User: How does a nanobody grip a mostly helical surface that mixes acidic, basic and greasy side chains? The target is a CdiI immunity protein domain-containing protein from Pseudomonas.

Target sequence: MNLKECNDTLCDLLKRSGYEDEADEIQALVAIVLDPGSSDSQRNEAIKNLTMRCHPKWLGDFFIDGMTYPQWTDLITHFEKLLNRQKRP

Starting nanobody: EVQLLESGGGLVQPGGSLRLSCAASGRLSDFLRVAWFRQAPGKERELVSEIYSSGLTDYADSVKGRFTISRDNSKNTLYLQMNSLKPEDTAVYYCNADPKDNTDGVDYWGQGTLVTVSS

Predicted structure:
Amino acid sequence: MNLKECNDTLCDLLKRSGYEDEADEIQALVAIVLDPGSSDSQRNEAIKNLTMRCHPKWLGDFFIDGMTYPQWTDLITHFEKLLNRQKRP
Amino acid sequence: EVQLLESGGGLVQPGGSLRLSCAASGRLSDFLRVAWFRQAPGKERELVSEIYSSGLTDYADSVKGRFTISRDNSKNTLYLQMNSLKPEDTAVYYCNADPKDNTDGVDYWGQGTLVTVSS
Repeated sequence: MNLKECNDTLCDLLKRSGYEDEADEIQALVAIVLDPGSSDSQRNEAIKNLTMRCHPKWLGDFFIDGMTYPQWTDLITHFEKLLNRQKRP
Repeated sequence: EVQLLESGGGLVQPGGSLRLSCAASGRLSDFLRVAWFRQAPGKERELVSEIYSSGLTDYADSVKGRFTISRDNSKNTLYLQMNSLKPEDTAVYYCNADPKDNTDGVDYWGQGTLVTVSS
């Protein structure tokens, strides 16, 4: 999955599990990262905010319907790797 | 450093089958995710299928129901079973891997194996 596909998967899983507000926040931040019109400062701030959510005590503590904990944490870890590829110096 | 080597490509008629292999120099259990990508002439490289260390899998819509990703951790080998092959499946197929212990997003790529589907 690329970043957009991974975000779509994560947000769908969050919404199905009753975390709609959290999914909407994540989707809005990823939209900033992927928007060609975003400045480097806006993009890097959005990446910072998203990376903080990848912490095991945040997204990792959510209960996701239809997924085991290892499956969910694999997706979060991949999402974080994809975010790190978007950083600008 | 991880090395990935693809094999099993070749020429096949439409409707035929092929099985691709990707041998890894490291342990497959050390990877978060391993995947197959393909690139047809004049097109961008696209994801075909992926499998996570947890066993979670994903497929491109164009190959769902025809292709199956699998791995054998004892052999450090990733597989792609390709059935009901079509001319549009013609491409160079690449193995790709993301290590568990690398949060900087660096991944590894194989050299590719050519699959040609032609009547």

Expert: It has to pair the charges and cover the nonpolar patches without leaving buried polar groups unpartnered. Every structure and binding verdict here is computed, not measured. Numbering is sequential along each chain, with no antibody scheme.

User: What about R33H+D58Y? The binder's Arg33, in CDR1, rests on target His78, and Asp58, in CDR2, grazes target Met1.

Expert: The pair is predicted to be tolerated, and the parent, meaning the best design so far, stays. His33 hydrogen-bonds to His78 and Tyr58 packs against Met1, but lost contacts with target Leu75 and Lys81 may offset this.

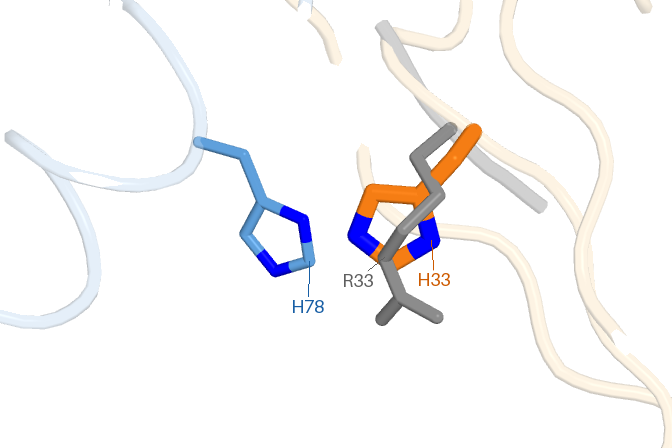
R33H beside target His78, with the old side chain gray, the new one orange and the target blue. Dashes in these pictures mark polar contacts in a single prediction; the discussion ignores those that don't recur across predictions.

User: And L32S+L56I? Binder Leu32 lies against target Asp74, Thr77, His78 and Lys81, and Leu56 against target Met67 and Leu75.

Expert: This is predicted to be severely damaging, with no reliable pose. Serine removes nonpolar bulk and isoleucine branches closer to the backbone; either could spoil the fit.

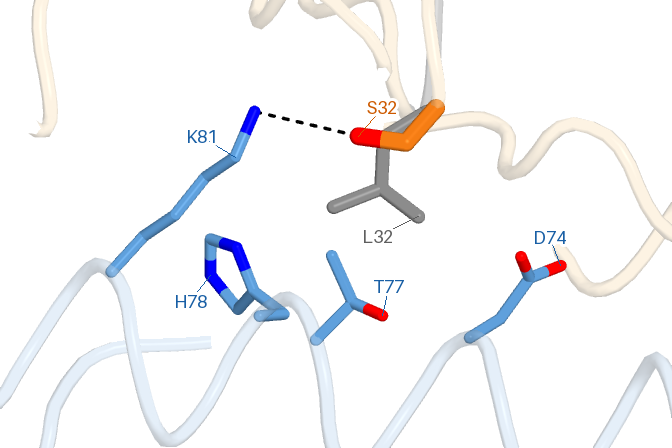
L32S with target Asp74, Thr77, His78 and Lys81.

User: R33N+D107Y changes Arg33, on His78, and CDR3's Asp107, which forms a salt bridge with target Arg85.

Expert: The variant is predicted to be damaging. Asn33 hardly reaches His78, while Tyr107 packs and hydrogen-bonds with Arg85. Reduced packing or the lost charge pair could be responsible.

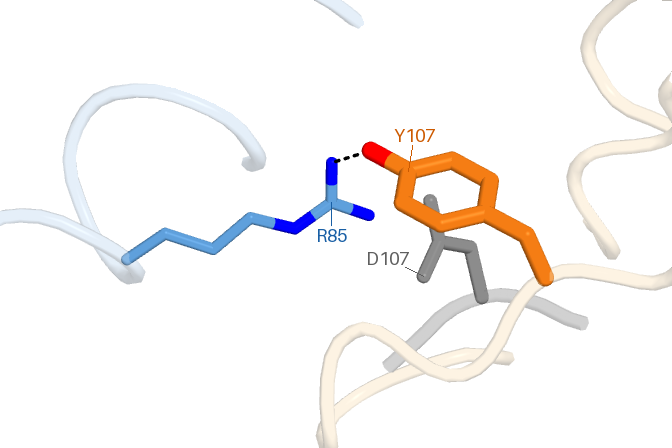
D107Y with target Arg85.

User: What does D58F do alone, given Asp58's faint contact with Met1?

Expert: It is predicted to be advantageous and becomes the parent. Phe58 packs against target Met1, Thr9 and Leu75, and the binder's framework Leu47 also meets Met1. A nonpolar ring probably suits this greasy patch better than a carboxylate.

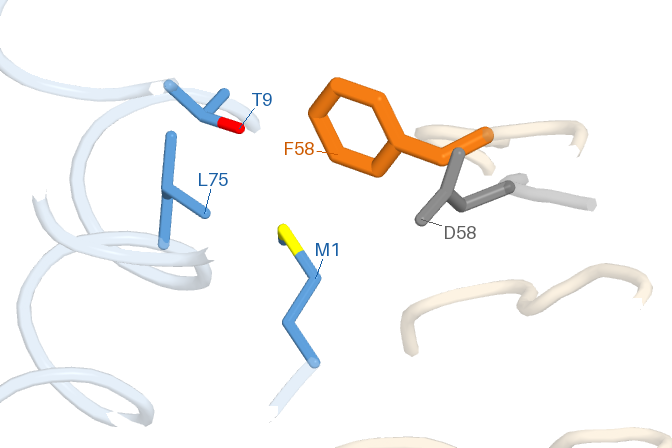
D58F with target Met1, Thr9 and Leu75.

User: How about G55D+N102V? Gly55 has no stable target contact, and CDR3's Asn102 makes a backbone hydrogen bond with Lys81.

Expert: Predicted to be advantageous, both mutations carry forward. Val102 packs on target Glu80 and Lys81 and makes a backbone hydrogen bond with target Asn84, while binder Asp101 and Asp104 gain backbone bonds with Lys81. Asp55 finds no partner, so a better-seated CDR3 is plausible, though neither mutation is isolated.

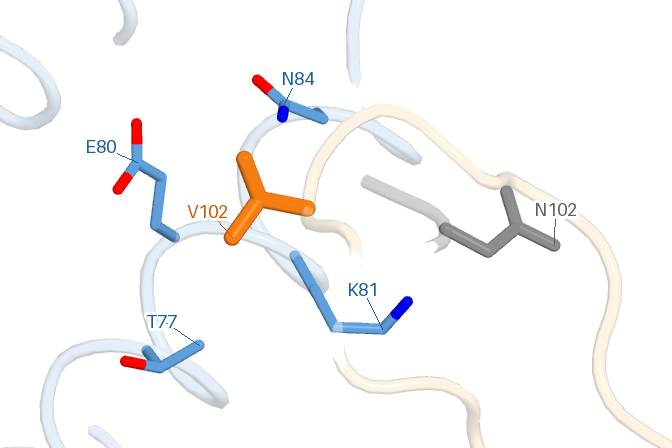
N102V with target Thr77, Glu80, Lys81 and Asn84, the old binder overlaid on the new pose.

User: V102G+T103P replaces that valine, on Glu80, Lys81 and Asn84, along with Thr103, which brushes Asn84.

Expert: The change is predicted to be damaging. Neither new residue keeps a steady contact, and binder Asp98, Asp101 and Asp104 lose their bonds with Lys81. Flexible glycine beside rigid proline may reshape the loop.

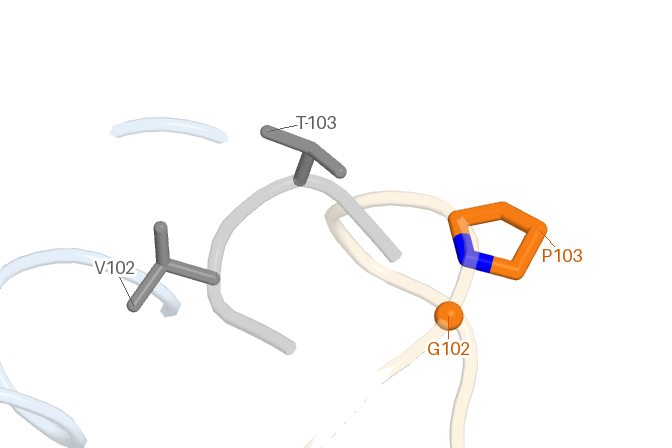
V102G+T103P, with the old binder overlaid on the new pose and no target residue near enough to draw.

User: And S54P+F58P? Ser54 sits against target Pro70 and Gln71 and hydrogen-bonds to Asp74 through both backbone and side chain; Phe58 covers Met1 and Thr9.

Expert: Together they are predicted to be highly damaging, leaving no trustworthy pose. Proline has neither a backbone NH nor a hydroxyl to offer Asp74, and the prolines may also distort CDR2.

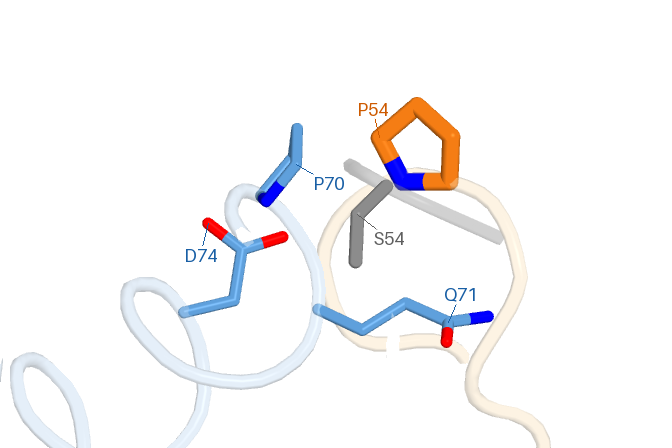
S54P with target Pro70, Gln71 and Asp74, the variant overlaid on the parent's pose.

User: What of T57I+G105L? Thr57 has no lasting target contact, and Gly105 just reaches Arg85.

Expert: This pair is predicted to be advantageous and makes the new parent. Leu105 packs on Asn84 and forms a backbone hydrogen bond with Arg85, and Val102 now reaches Thr77. The added CDR3 packing probably helps, although Ile57, still without a partner, could act indirectly.

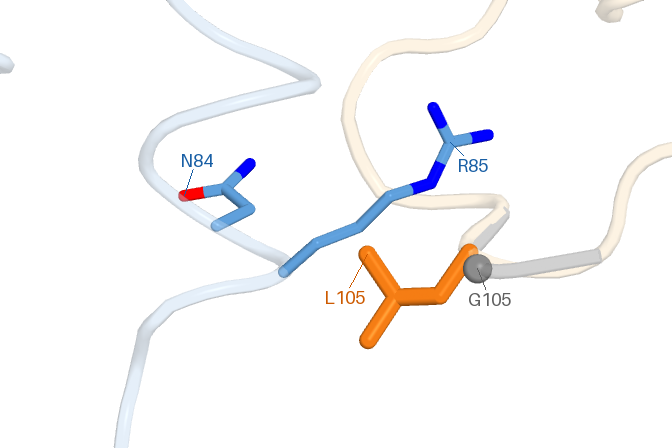
G105L with target Asn84 and Arg85.

User: L32N+S53Y alters Leu32, on Asp74, Thr77 and His78, and Ser53, which hydrogen-bonds to Asp74.

Expert: It is predicted to be damaging. Asn32 bonds to Asp74's backbone and still meets Thr77 but leaves His78, while Tyr53 only skims Asp74. The new bond apparently cannot repay the lost packing and serine bond.

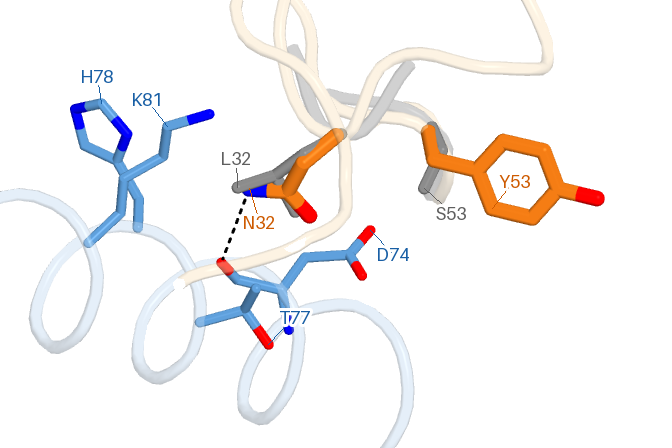
L32N+S53Y with target Asp74, Thr77, His78 and Lys81.

User: How does Y52F+K100R fare? Binder Tyr52 packs on Asp74 and His78 and hydrogen-bonds to the latter; Lys100 grazes Thr77 and Lys81.

Expert: The variant is predicted to be tolerated, so the parent stands. Phe52 keeps the packing without the hydrogen bond, and Arg100 stays peripheral. The ring may matter more than its hydroxyl.

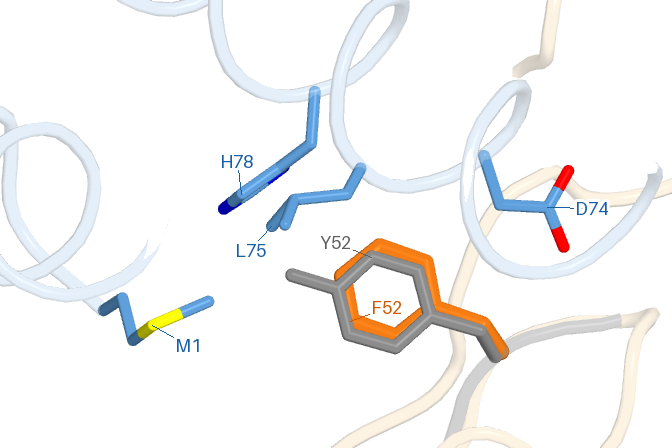
Y52F with target Met1, Asp74, Leu75 and His78.

User: And F58D+V102D? Phe58 covers Met1 and Thr9, and Val102 contacts Thr77, Glu80, Lys81 and Asn84.

Expert: These are predicted to be strongly damaging. Asp58 scarcely meets Met1, and Asp102 holds no steady contact. Carboxylates are costly to bury, and target Glu80 may also repel Asp102.

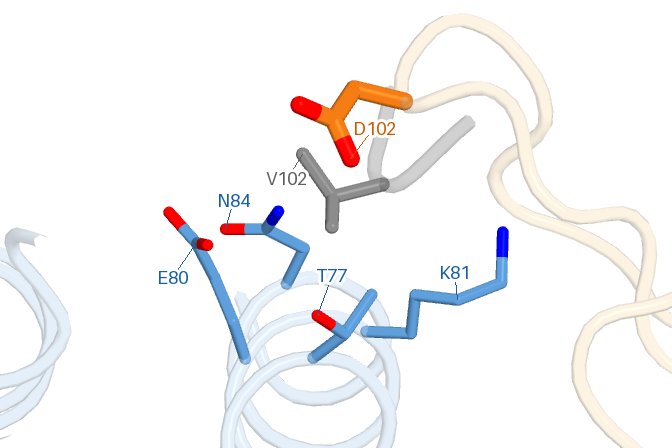
V102D with target Thr77, Glu80, Lys81 and Asn84.

User: What about Y52F alone, at the tyrosine that lies on Asp74 and bonds to His78?

Expert: It is predicted to be tolerated, with no change of parent. Phe52 still packs on both residues, so the hydroxyl's hydrogen bond appears dispensable.

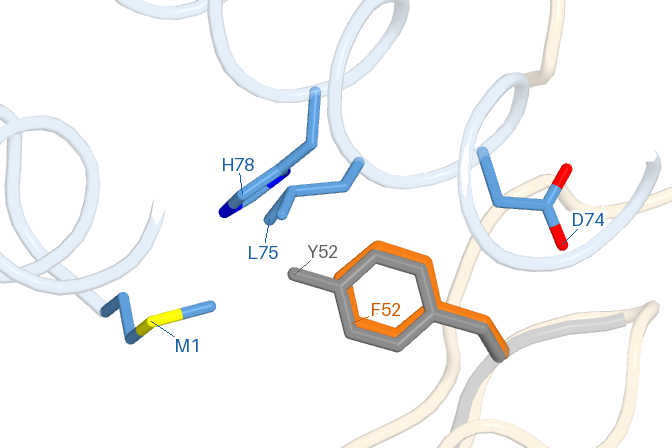
Y52F alone, with target Met1, Asp74, Leu75 and His78.

User: In D98E+K100R, the original Asp98 forms salt bridges with Lys81 and Arg85, while Lys100 lightly touches Thr77 and Lys81.

Expert: Both together are predicted to be tolerated, without displacing the parent. Glu98 preserves the bridges and Arg100 adds one with Asp74. However, Val102 leaves Thr77 and Leu105 loses its bond with Arg85, perhaps cancelling the gain.

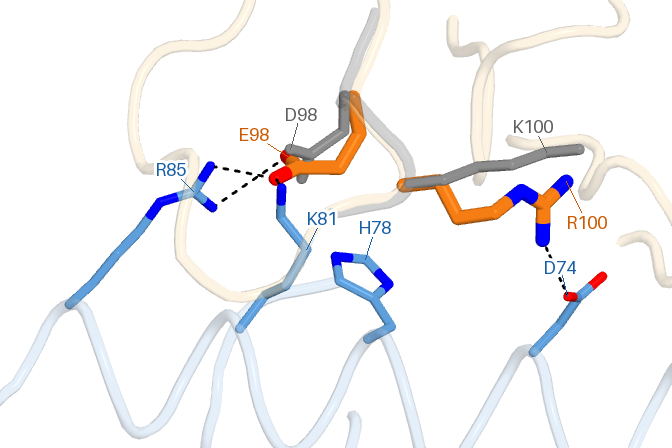
D98E+K100R with target Asp74, His78, Lys81 and Arg85.

User: Y52H+D98Q changes the ring on Asp74 and His78 and the acid paired with Lys81 and Arg85. What happens?

Expert: The combination is predicted to be severely damaging, and no dependable pose emerges. Histidine is smaller and more polar than tyrosine, and glutamine cannot form salt bridges. Their separate costs are unknown.

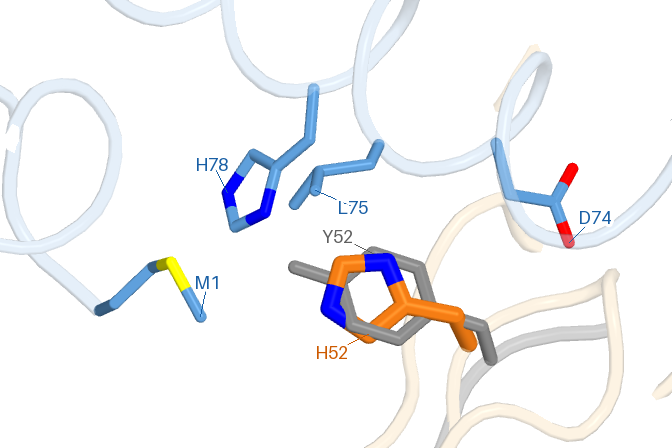
Y52H with target Met1, Asp74, Leu75 and His78, the variant overlaid on the parent's pose.

User: And Y52F+T103Y, with Tyr52 on Asp74 and His78 and Thr103 brushing Asn84?

Expert: This variant is predicted to be tolerated, and the parent remains. Phe52 packs as before, and Tyr103 barely reaches Asn84, so its extra bulk seems to go unused.

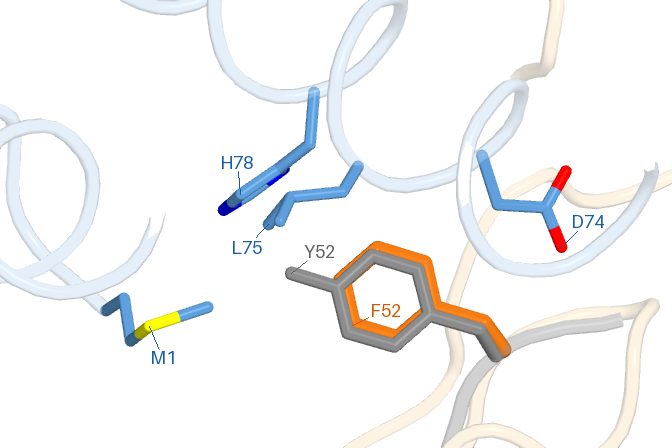
Y52F, from the variant with T103Y, with target Met1, Asp74, Leu75 and His78.

User: What about F58I+L105D? Phe58 spans Met1 and Thr9; Leu105 rests on Asn84 and has a backbone bond with Arg85.

Expert: The pair is predicted to be damaging. Ile58 keeps Met1 but misses Thr9, and Asp105 only grazes Arg85 despite their opposite charges. Lost packing at either site could explain it.

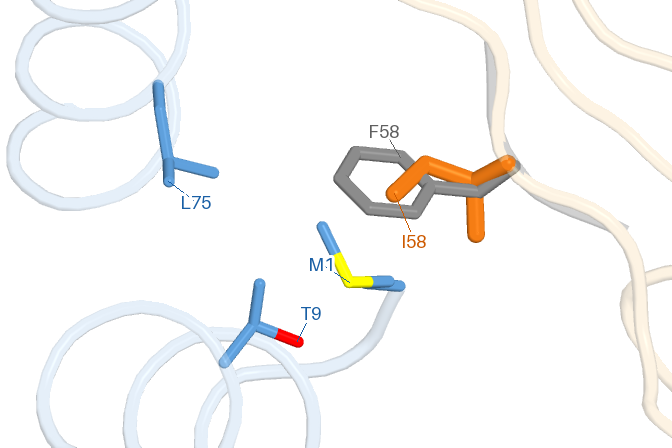
F58I with target Met1, Thr9 and Leu75.

User: How about R33H+F58A, where Arg33 lies on His78 and Phe58 on Met1 and Thr9?

Expert: It is predicted to be damaging. His33 again packs and hydrogen-bonds with His78, but Ala58 hardly touches Met1. Since R33H was tolerated alongside Tyr58, the missing ring is the likelier cause.

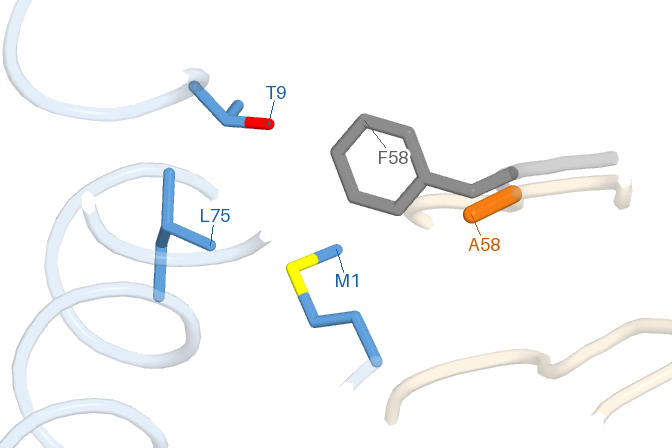
F58A with target Met1, Thr9 and Leu75.

User: And E50G+S54R? Binder Glu50 hydrogen-bonds to Met1's backbone; Ser54 sits on Pro70 and Gln71 and bonds to Asp74.

Expert: The mutations are predicted to be heavily damaging. Gly50 loses the target, yet Arg54 keeps the packing and gains a salt bridge with Asp74. The contacts do not fully explain so large a drop; losing Glu50's bond or accommodating arginine may be costly.

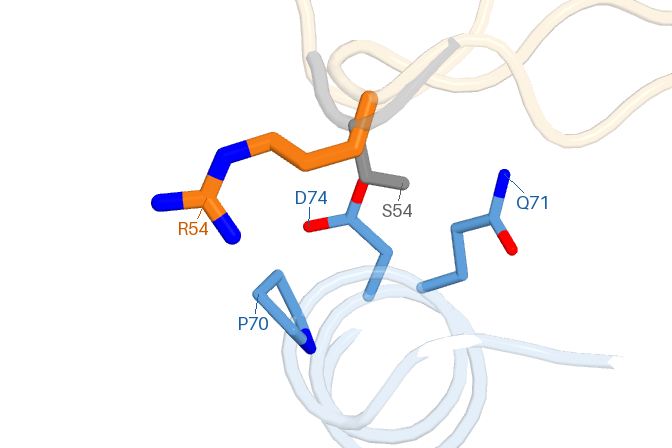
S54R with target Pro70, Gln71 and Asp74.

User: What does E50Y+L56F do? Glu50 holds Met1's backbone, and Leu56 now packs on Met67 and Gln71.

Expert: It is predicted to be very damaging, with no credible pose. The larger rings may crowd the interface, and the carboxylate that engaged Met1 is gone.

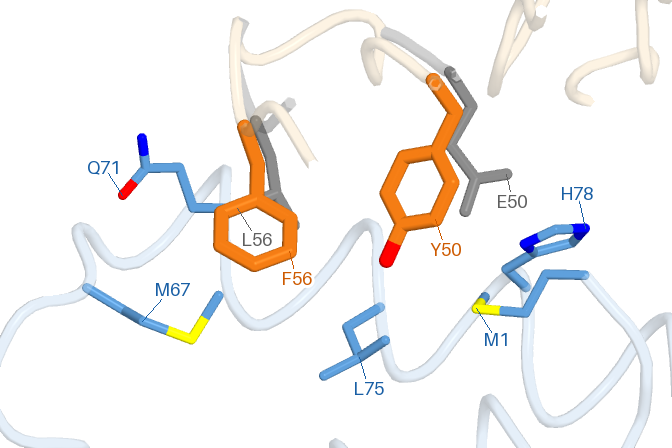
E50Y+L56F with target Met1, Met67, Gln71, Leu75 and His78.

User: Which design comes out best?

Expert: The one carrying G55D+T57I+D58F+N102V+G105L. It is predicted to bind far better than the start, with a confidently modelled interface.

Final nanobody: EVQLLESGGGLVQPGGSLRLSCAASGRLSDFLRVAWFRQAPGKERELVSEIYSSDLIFYADSVKGRFTISRDNSKNTLYLQMNSLKPEDTAVYYCNADPKDVTDLVDYWGQGTLVTVSS

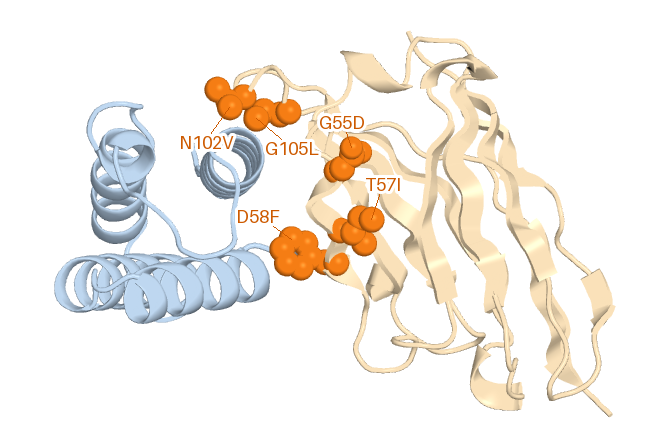
The final complex, with the target pale blue, the binder pale orange and side chains that differ from the start as orange spheres.

User: So what does this target want from a binder?

Expert: The predictions favor nonpolar packing around a polar core. Binder position 58 prefers phenylalanine over target Met1 and Thr9, the only gain traced to a single mutation. Position 52 takes tyrosine or phenylalanine against Asp74 and His78. In CDR3, the favored designs have Val102 and Leu105 along the target helix from Thr77 to Arg85, backbone hydrogen bonds with that helix, and an acid at 98 facing Lys81 and Arg85.

On evidence from paired mutations, they also favor keeping Leu32 and Leu56 for packing, Ser53 and Ser54 for Asp74, and Glu50 for Met1's backbone. Positions 33, 100 and 103 accept some substitutions. They disfavor small or acidic residues at 58, 102 and 105, prolines in the binding loops at 54, 58 and 103, and giving up snug packing for a possible charge pair.